User: The target is a HigA family addiction module antidote protein from Hyphomicrobiales.

Target sequence: MNAETDISPAREADLNEISAQDVEDILADYRSADDVTPMHPGELYRIWVMERRNLKVVDVARIAGISREMLHRILRGDAPITARTALGLAEAANNEPEFWLRAQMIYDLWHERERRRAKSAACA

Starting minibinder: FKLEKKNLKTRQKIALKAIKKFKKNGELDESTASTFKSLVASVDDPKIVDEIFVWIALFVKYKR

Predicted structure:
């Protein structure tokens, strides 16, 4: 009997079990990927919070204390999430406003870092 | 990515395990971990799981 027909129990268990090393390997892959662009936090809010929970724009805007037009701009990625809007958006999402503010901060810094890398590469 | 080679359930399990580990290690706070956990558990599109994972990685990467 050759080795190709005798799948070891240890290998099959690896396919069904997620080890701590598997998690670290995958995160290292994401950390090293130069072309992984995060979506805008407003688009994140739309997809993950509103679409998943079927929240209506009129209700979110009312809870957040902003106009429907401003909410549409945020959801399109055309306006940033600010401290004021983060409080209302988090109330509608039933989570902490710091999450949305931090996502916006990370997004802004990510794009500024990428802008600077591209500029340095062009000038080198 | 390595994650792209795995089915939806495995992607979700990896993301949930990563969230739990990072919370335990102090790299994600309780509220952030809870938000990501809820979103990962409710998604049925592998592309969206990957987008959530990108954000988890960024939250961990730029906390330090």
């Amino acid at each position: 009997m050759n080795a190709e027909t005798d799948i070891s129990p240890a290998r099959e268990a690896d396919l069904n079990e997620i080890s701590a090393q598997d998690v670290e390997d995958i995160l290292a892959d994401y950390r090293s990927a130069d072309d992984v662009t995060p979506m805008h936090p407003g688009e994140l809010y739309r997809i993950w919070v509103m679409e998943r929970r079927n929240l209506k724009v009129v209700d979110v805007a009312r809870i957040a204390g902003i106009s429907r037009e401003m909410l549409h701009r945020i959801l399109r990625g055309d306006a940033p999430i600010t401290a004021r809007t983060a409080l209302g958006l988090a109330e509608a999402a039933n989570n902490e406003p710091e999450f949305w503010l931090r996502a916006q901060m990370i997004y802004d810094l990510w794009h500024e870092r990428e802008r600077r890398r591209a500029k340095s590469a062009a000038c080198a | 990515f390595k994650l792209e080679k795995k089915n939806l359930k495995t992607r979700q399990k990896i993301a949930l395990k990563a969230i739990k580990k990072f919370k335990k290690n102090g790299e994600l706070d309780e509220s952030t971990a809870s938000t990501f956990k809820s979103l990962v558990a409710s998604v049925d599109d592998p592309k969206i799981v990957d987008e959530i994972f990108v954000w988890i990685a960024l939250f961990v990467k730029y906390k330090r």

Advisor: Every structure and binding outcome discussed here is a computational prediction, not a measurement.

User: Binder Ala18 grazes target Val23 and Leu27, binder Asp50 grazes target Tyr30, and binder Ile52 has no steady contact. Is A18S+D50E+I52K bad news for binding?

Advisor: Yes, predicted binding is far worse, so the starting design remains the reference, the best so far. No reliable bound arrangement emerges. One possibility is that binder Lys52 brings a charge too near the target's hydrophobic Leu44 and Trp48.

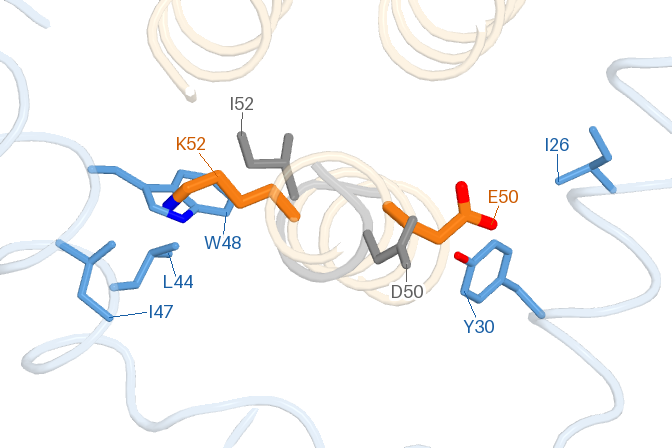
D50E+I52K is overlaid on the reference, with old side chains gray, new ones orange and target residues, including Tyr30, Leu44 and Trp48, blue. Dashes in these pictures mark polar contacts in a single prediction; the text goes by what most predictions agree on, which may be fewer bonds.

User: Before I order F1S+F36Q+A57V, does it hurt binding? Binder Phe1 has no stable partner, while Phe36 rests on target Phe99 and Ala57 brushes target Leu27 and Tyr30.

Advisor: Yes, modelled binding suffers badly, and the binder cannot be placed with confidence. Losing the aromatic contact with target Phe99 is a plausible cause, though the three substitutions cannot be separated.

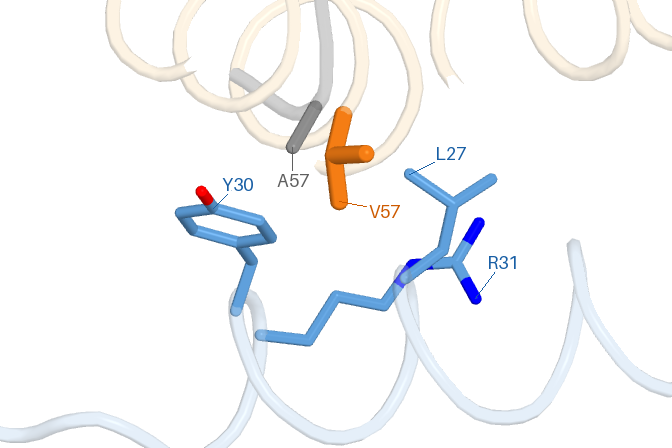
A57V is overlaid on the reference beside target Leu27, Tyr30 and Arg31.

User: F36Y+S38D changes that same phenylalanine, along with binder Ser38, which just reaches target Arg52. Does it reduce affinity?

Advisor: Yes, it greatly reduces predicted affinity. Binder Tyr36 still meets target Phe99 and Asp38 forms a salt bridge with target Arg52, but binder Thr35 loses its hydrogen bond to target Asn95. The added polar groups may be costly to bury beside this aromatic patch.

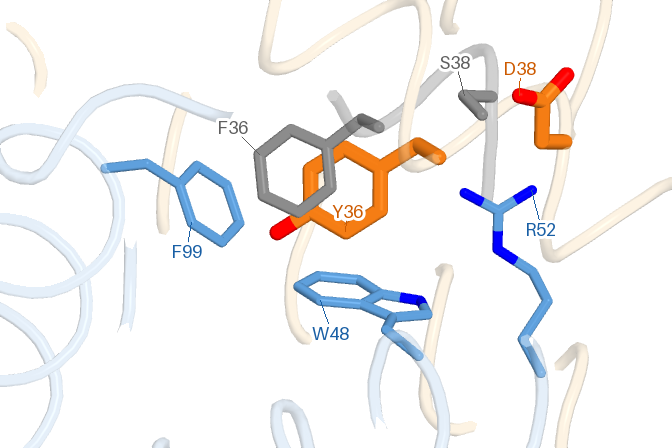
F36Y+S38D is shown with target Trp48, Arg52 and Phe99.

User: Binder Val54 touches target Tyr30 and Val36, Trp55 spans a target patch including Pro38, Met39, Leu44 and Ile106, and Tyr62 meets target Ile106 and Arg113. Does V54N+W55L+Y62Q retain less affinity than the reference?

Advisor: No, it is predicted to hold more, and it becomes the reference. Binder Asn54 keeps the same partners, Leu55 touches target Leu44 and Ile106, and Gln62 lies against target Met105 and Ile106. Binder Ser38 gains a hydrogen bond to target Trp48, and Leu39 reaches target Phe99. Trimming the bulky aromatics may let the helices settle better.

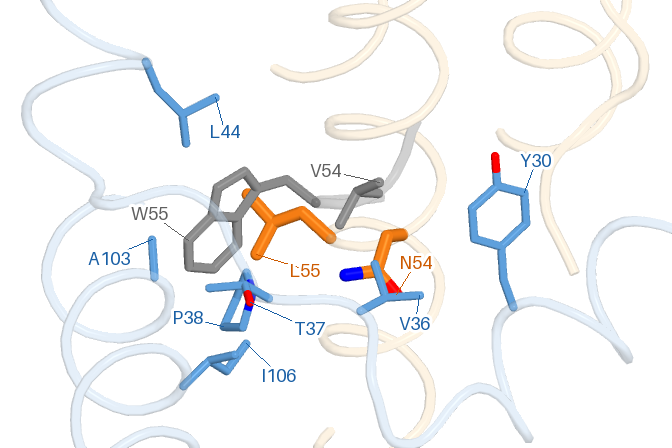
V54N+W55L is shown with target Tyr30, Val36, Leu44 and Ile106.

User: Binder Phe22 leans on target Leu27, Glu51 lies on target Met39 near the like-charged Glu43, and Val60 skims target Arg31. What happens to affinity with F22A+E51M+V60D?

Advisor: Computed affinity falls sharply, with no trustworthy complex to inspect. Removing hydrophobic side chains at binder positions 22 and 60 may outweigh any relief of charge repulsion.

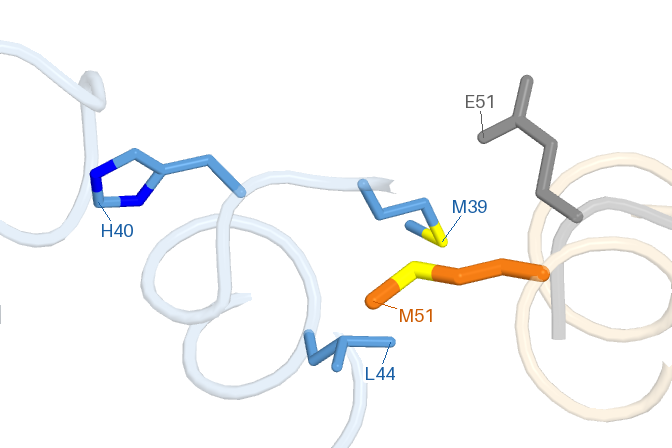
E51M is overlaid on the reference beside target Met39, His40 and Leu44.

User: Binder Lys6 has no steady contact, Leu39 sits against target Trp48 and Phe99, and Leu58 against target Pro38 and Ile106. Is K6R+L39F+L58M expected to enhance or reduce affinity?

Advisor: It is expected to reduce it greatly. Binder Arg6 stays unengaged, Phe39 keeps both aromatic partners, and Met58 retains only target Pro38. The binder shifts and loses its Ser38 hydrogen bond to target Trp48, perhaps because phenylalanine is too bulky at position 39.

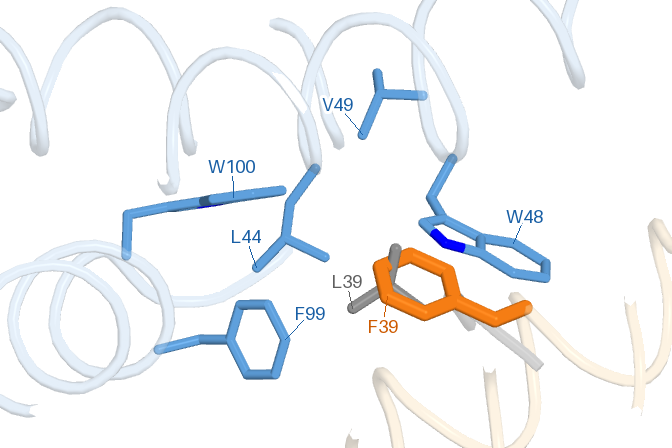
L39F is shown with target Leu44, Trp48 and Phe99.

User: Binder Ile14 nestles against target Ile18 and Ile26, while binder Ala18, Ser31 and Lys61 graze target Val23, Glu96 and Arg31, respectively. Is I14M+A18M+S31M+K61Q bad news for binding?

Advisor: Yes, very bad news in the prediction, which finds no convincing placement. Long methionines at binder positions 14 and 18 might crowd the facing target helix.

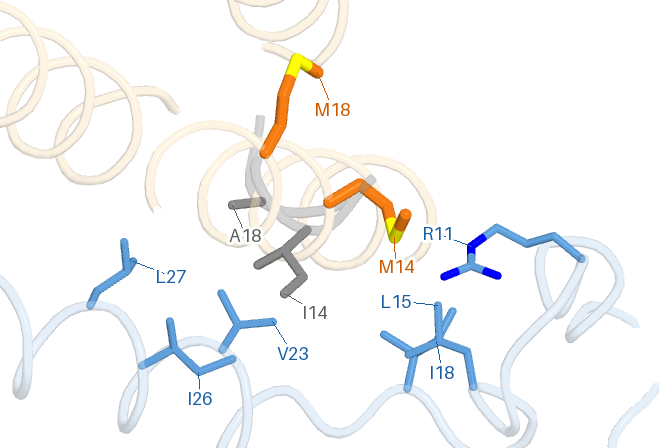
I14M+A18M is shown with target Ile18, Val23, Ile26 and Leu27.

User: Binder Leu3 contacts target Ile26 and Tyr30, Phe22 target Leu27, Leu39 target Trp48 and Phe99, and Gln62 target Met105 and Ile106. Before L3K+F22H+L39I+Q62G goes on the order sheet, does it hurt binding?

Advisor: Yes, predicted binding suffers heavily. The binder moves, with Lys3 and His22 lacking stable contacts, Ile39 now on target Phe99, Ala103 and Ile106, and Gly62 just reaching target Arg52. Giving up several packing contacts at once probably unseats it.

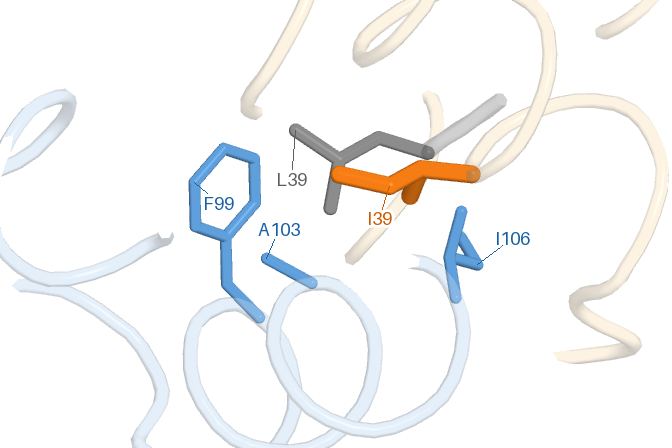
L39I is shown with target Phe99, Ala103 and Ile106, with the reference overlaid on the variant.

User: Binder Ala41 has no regular partner, and Ser42 rests against target Arg52. Does A41S+S42T reduce affinity?

Advisor: No, it leaves computed affinity about as it is, and the reference stands. Binder Ser41 remains free, Thr42 brushes target Trp48 and Arg52, and Leu55 loses target Ile106. This edge of the interface seems to tolerate small changes.

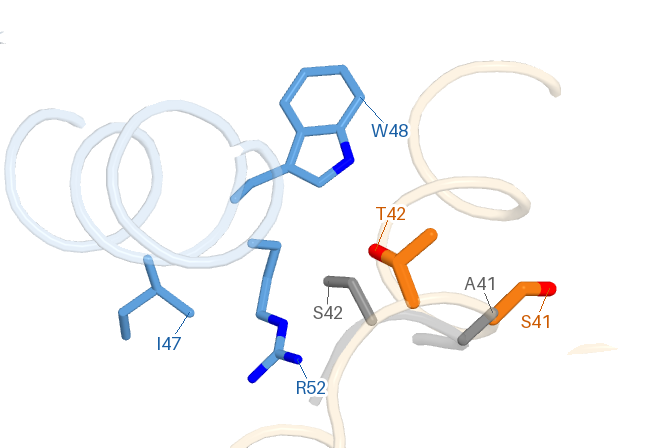
A41S+S42T is shown with target Ile47, Trp48 and Arg52.

User: Binder Leu3 lies on target Ile26 and Tyr30, and Lys21 forms a salt bridge with target Glu24. Does L3R+K21R retain less affinity than the reference?

Advisor: No, it is predicted to retain about the same, and it is not carried forward. Binder Arg3 has no lasting contact, Arg21 meets target Ala20, and Asp50 gains a hydrogen bond to target Tyr30. Either the lost contacts matter little or the new ones compensate.

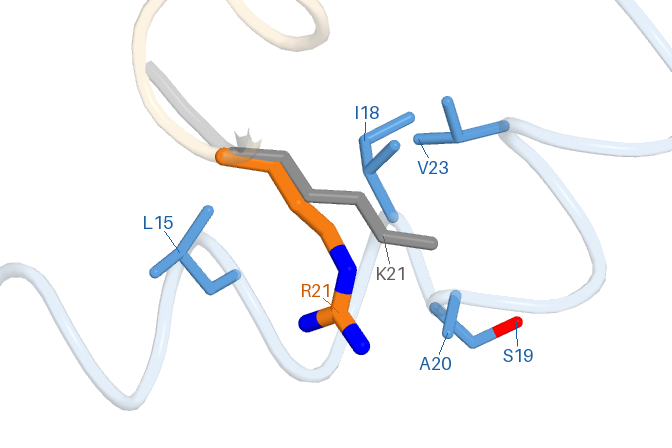
K21R is shown with target Ile18, Ala20 and Val23, with the reference overlaid on the variant.

User: Binder Lys13 skims target Asn16 and Ile18, and Ser31 target Glu96. Binder Phe53 covers target Ile26, Leu27 and Tyr30, and Asn54 meets target Tyr30 and Val36. What happens to affinity with K13S+S31A+F53N+N54D?

Advisor: Modelled affinity falls steeply, and no dependable binding position remains. The likeliest explanation is that a small polar asparagine cannot replace phenylalanine on that hydrophobic surface, especially with a new charge next door.

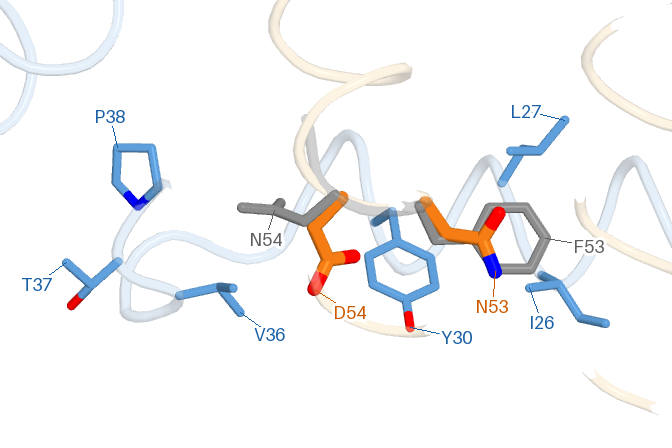
F53N+N54D is overlaid on the reference beside target Ile26, Leu27, Tyr30 and Val36.

User: In the reference, binder Phe1 touches target Asp29, and Gln62 target Met105 and Ile106. Should F1Y+Q62Y enhance or reduce affinity?

Advisor: It is expected to reduce it. Binder Tyr1 disengages, while Tyr62 meets target Ile106 and hydrogen-bonds to target Arg113. Binder Asp50 also bonds to target Tyr30, but Leu3 leaves target Ile26 and Tyr30. Exposed hydrogen bonds compete with water and may add little, though the contacts do not clearly explain the decline.

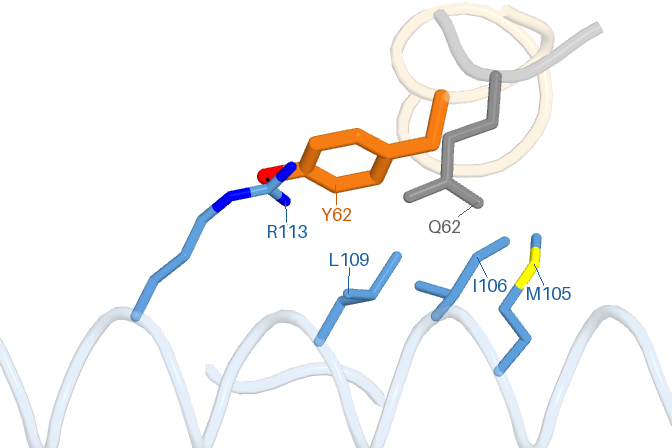
Q62Y is shown with target Met105, Ile106 and Arg113.

User: Is L3Q+N7D+I52M+F59G bad news for binding? Binder Leu3 contacts target Ile26 and Tyr30, Asn7 has no steady partner, and Ile52 grazes target Met39 and Leu44. Binder Phe59 sits among target Phe99, Arg102, Ala103 and Ile106, with a backbone hydrogen bond to that arginine.

Advisor: Yes, predicted binding is much poorer, with no well-defined complex. Glycine at binder position 59 removes a well-packed ring and tends to destabilize helices, making it the leading suspect.

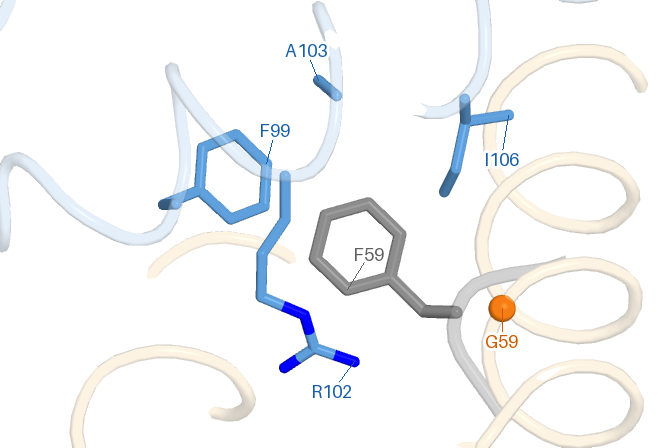
F59G is overlaid on the reference beside target Phe99, Arg102, Ala103 and Ile106.

User: Binder Lys13 brushes target Asn16 and Ile18, Lys21 pairs with target Glu24, Leu39 contacts target Trp48 and Phe99, and Ala57 just reaches target Tyr30. Before I order K13E+K21I+L39I+A57V, does it hurt binding?

Advisor: No, it is actually predicted to help, and this variant becomes the reference. Binder Glu13 rests on target Ile18, Ile21 on target Val23 and Val57 on target Tyr30, while Ile39 adds target Leu44. Binder Lys61 gains hydrogen bonds to the target backbone at Tyr30 and Ala33, although binder Leu3 loses its packing and Thr35 its hydrogen bond.

Closer hydrophobic fit probably contributes. L39I and A57V both appear in much poorer variants too, so a combination's outcome says little about each member.

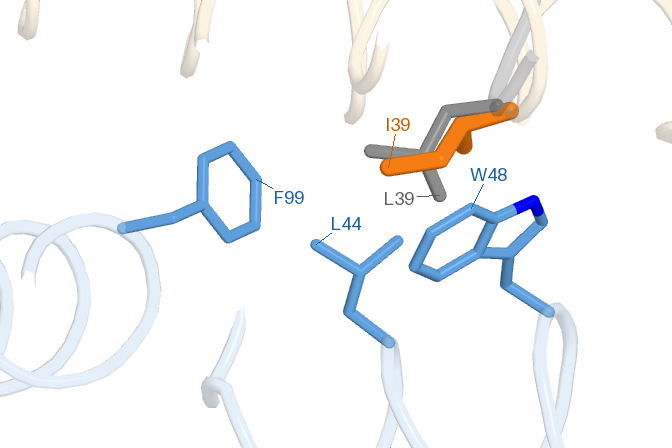
L39I is shown with target Leu44, Trp48 and Phe99.

User: Binder Phe1 now lacks a stable contact, and Leu58 touches target Val36, Pro38 and Ile106. Does F1K+L58I reduce affinity?

Advisor: Yes, it reduces predicted affinity. Binder Lys1 is also unengaged, Ile58 keeps only target Ile106, and Lys61 loses its bond to target Tyr30, although nearby binder residues gain some packing. Isoleucine branches closer to the backbone than leucine and may fit the target loop less well.

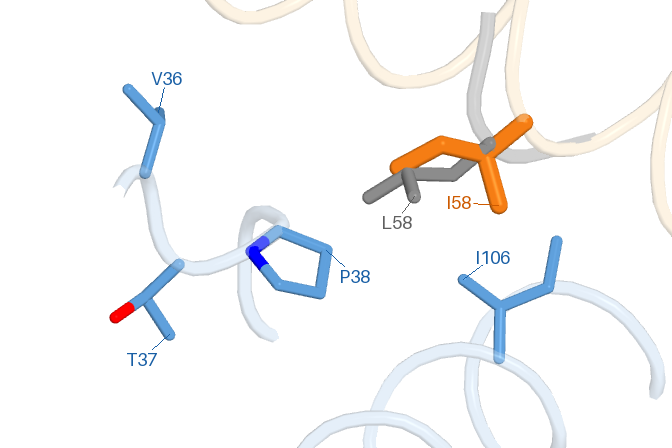
L58I is shown with target Val36, Pro38 and Ile106.

User: Neither Phe1 nor Lys6 of the binder holds a steady target contact. Does F1M+K6Y retain less affinity than the reference?

Advisor: No, it is predicted to hold more, and it becomes the reference. Binder Met1 stays free, while Tyr6 settles on target Ile18 and Ile26. Extra cover for that hydrophobic patch is the likely benefit, though neither substitution is tested alone.

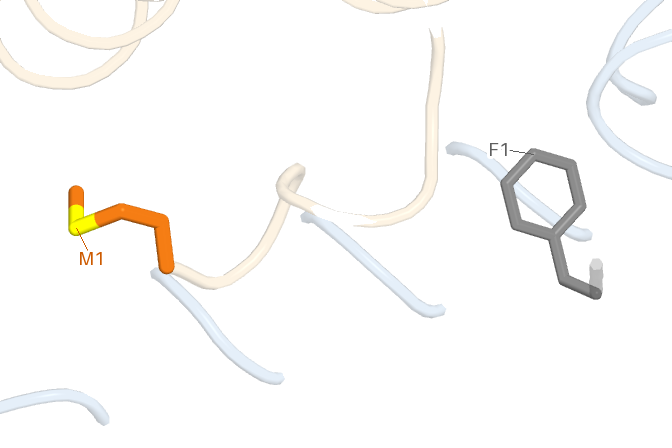
F1M is shown with the reference overlaid on the variant and no target residue close enough to draw.

User: Which design is best overall?

Advisor: This last reference, whose predicted binding is far better than the start's and whose interface is modelled with confidence. It carries F1M+K6Y+K13E+K21I+L39I+V54N+W55L+A57V+Y62Q.

Final sequence: MKLEKYNLKTRQEIALKAIKIFKKNGELDESTASTFKSIVASVDDPKIVDEIFNLIVLFVKQKR

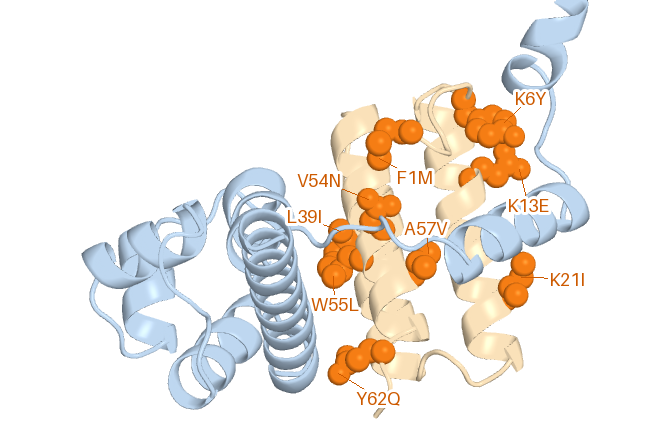
The final complex shows the target in pale blue, the binder in pale orange and side chains that differ from the start as orange spheres.

User: What does this target want from a binder?

Advisor: The predictions favor well-fitted hydrophobic side chains on two surfaces, though individual roles are inferred from combined substitutions. Target Ile18, Val23, Ile26, Leu27 and Tyr30 suit aromatics at binder positions 6, 22 and 53, branched aliphatics at 14, 21 and 57, and a small alanine at 18.

Target Leu44, Trp48, Phe99 and Ile106 suit phenylalanines at binder positions 36 and 59, isoleucine at 39 and leucine at 58. Binder Ser38 and Lys61 add hydrogen bonds, and leucine at 55 with glutamine at 62 appears preferable to large aromatics.

The predictions argue against making the interface phenylalanines small or polar, enlarging binder positions 18 or 39, reshaping binder Leu58, or counting on a new salt bridge or hydrogen bond to make up for poorer packing.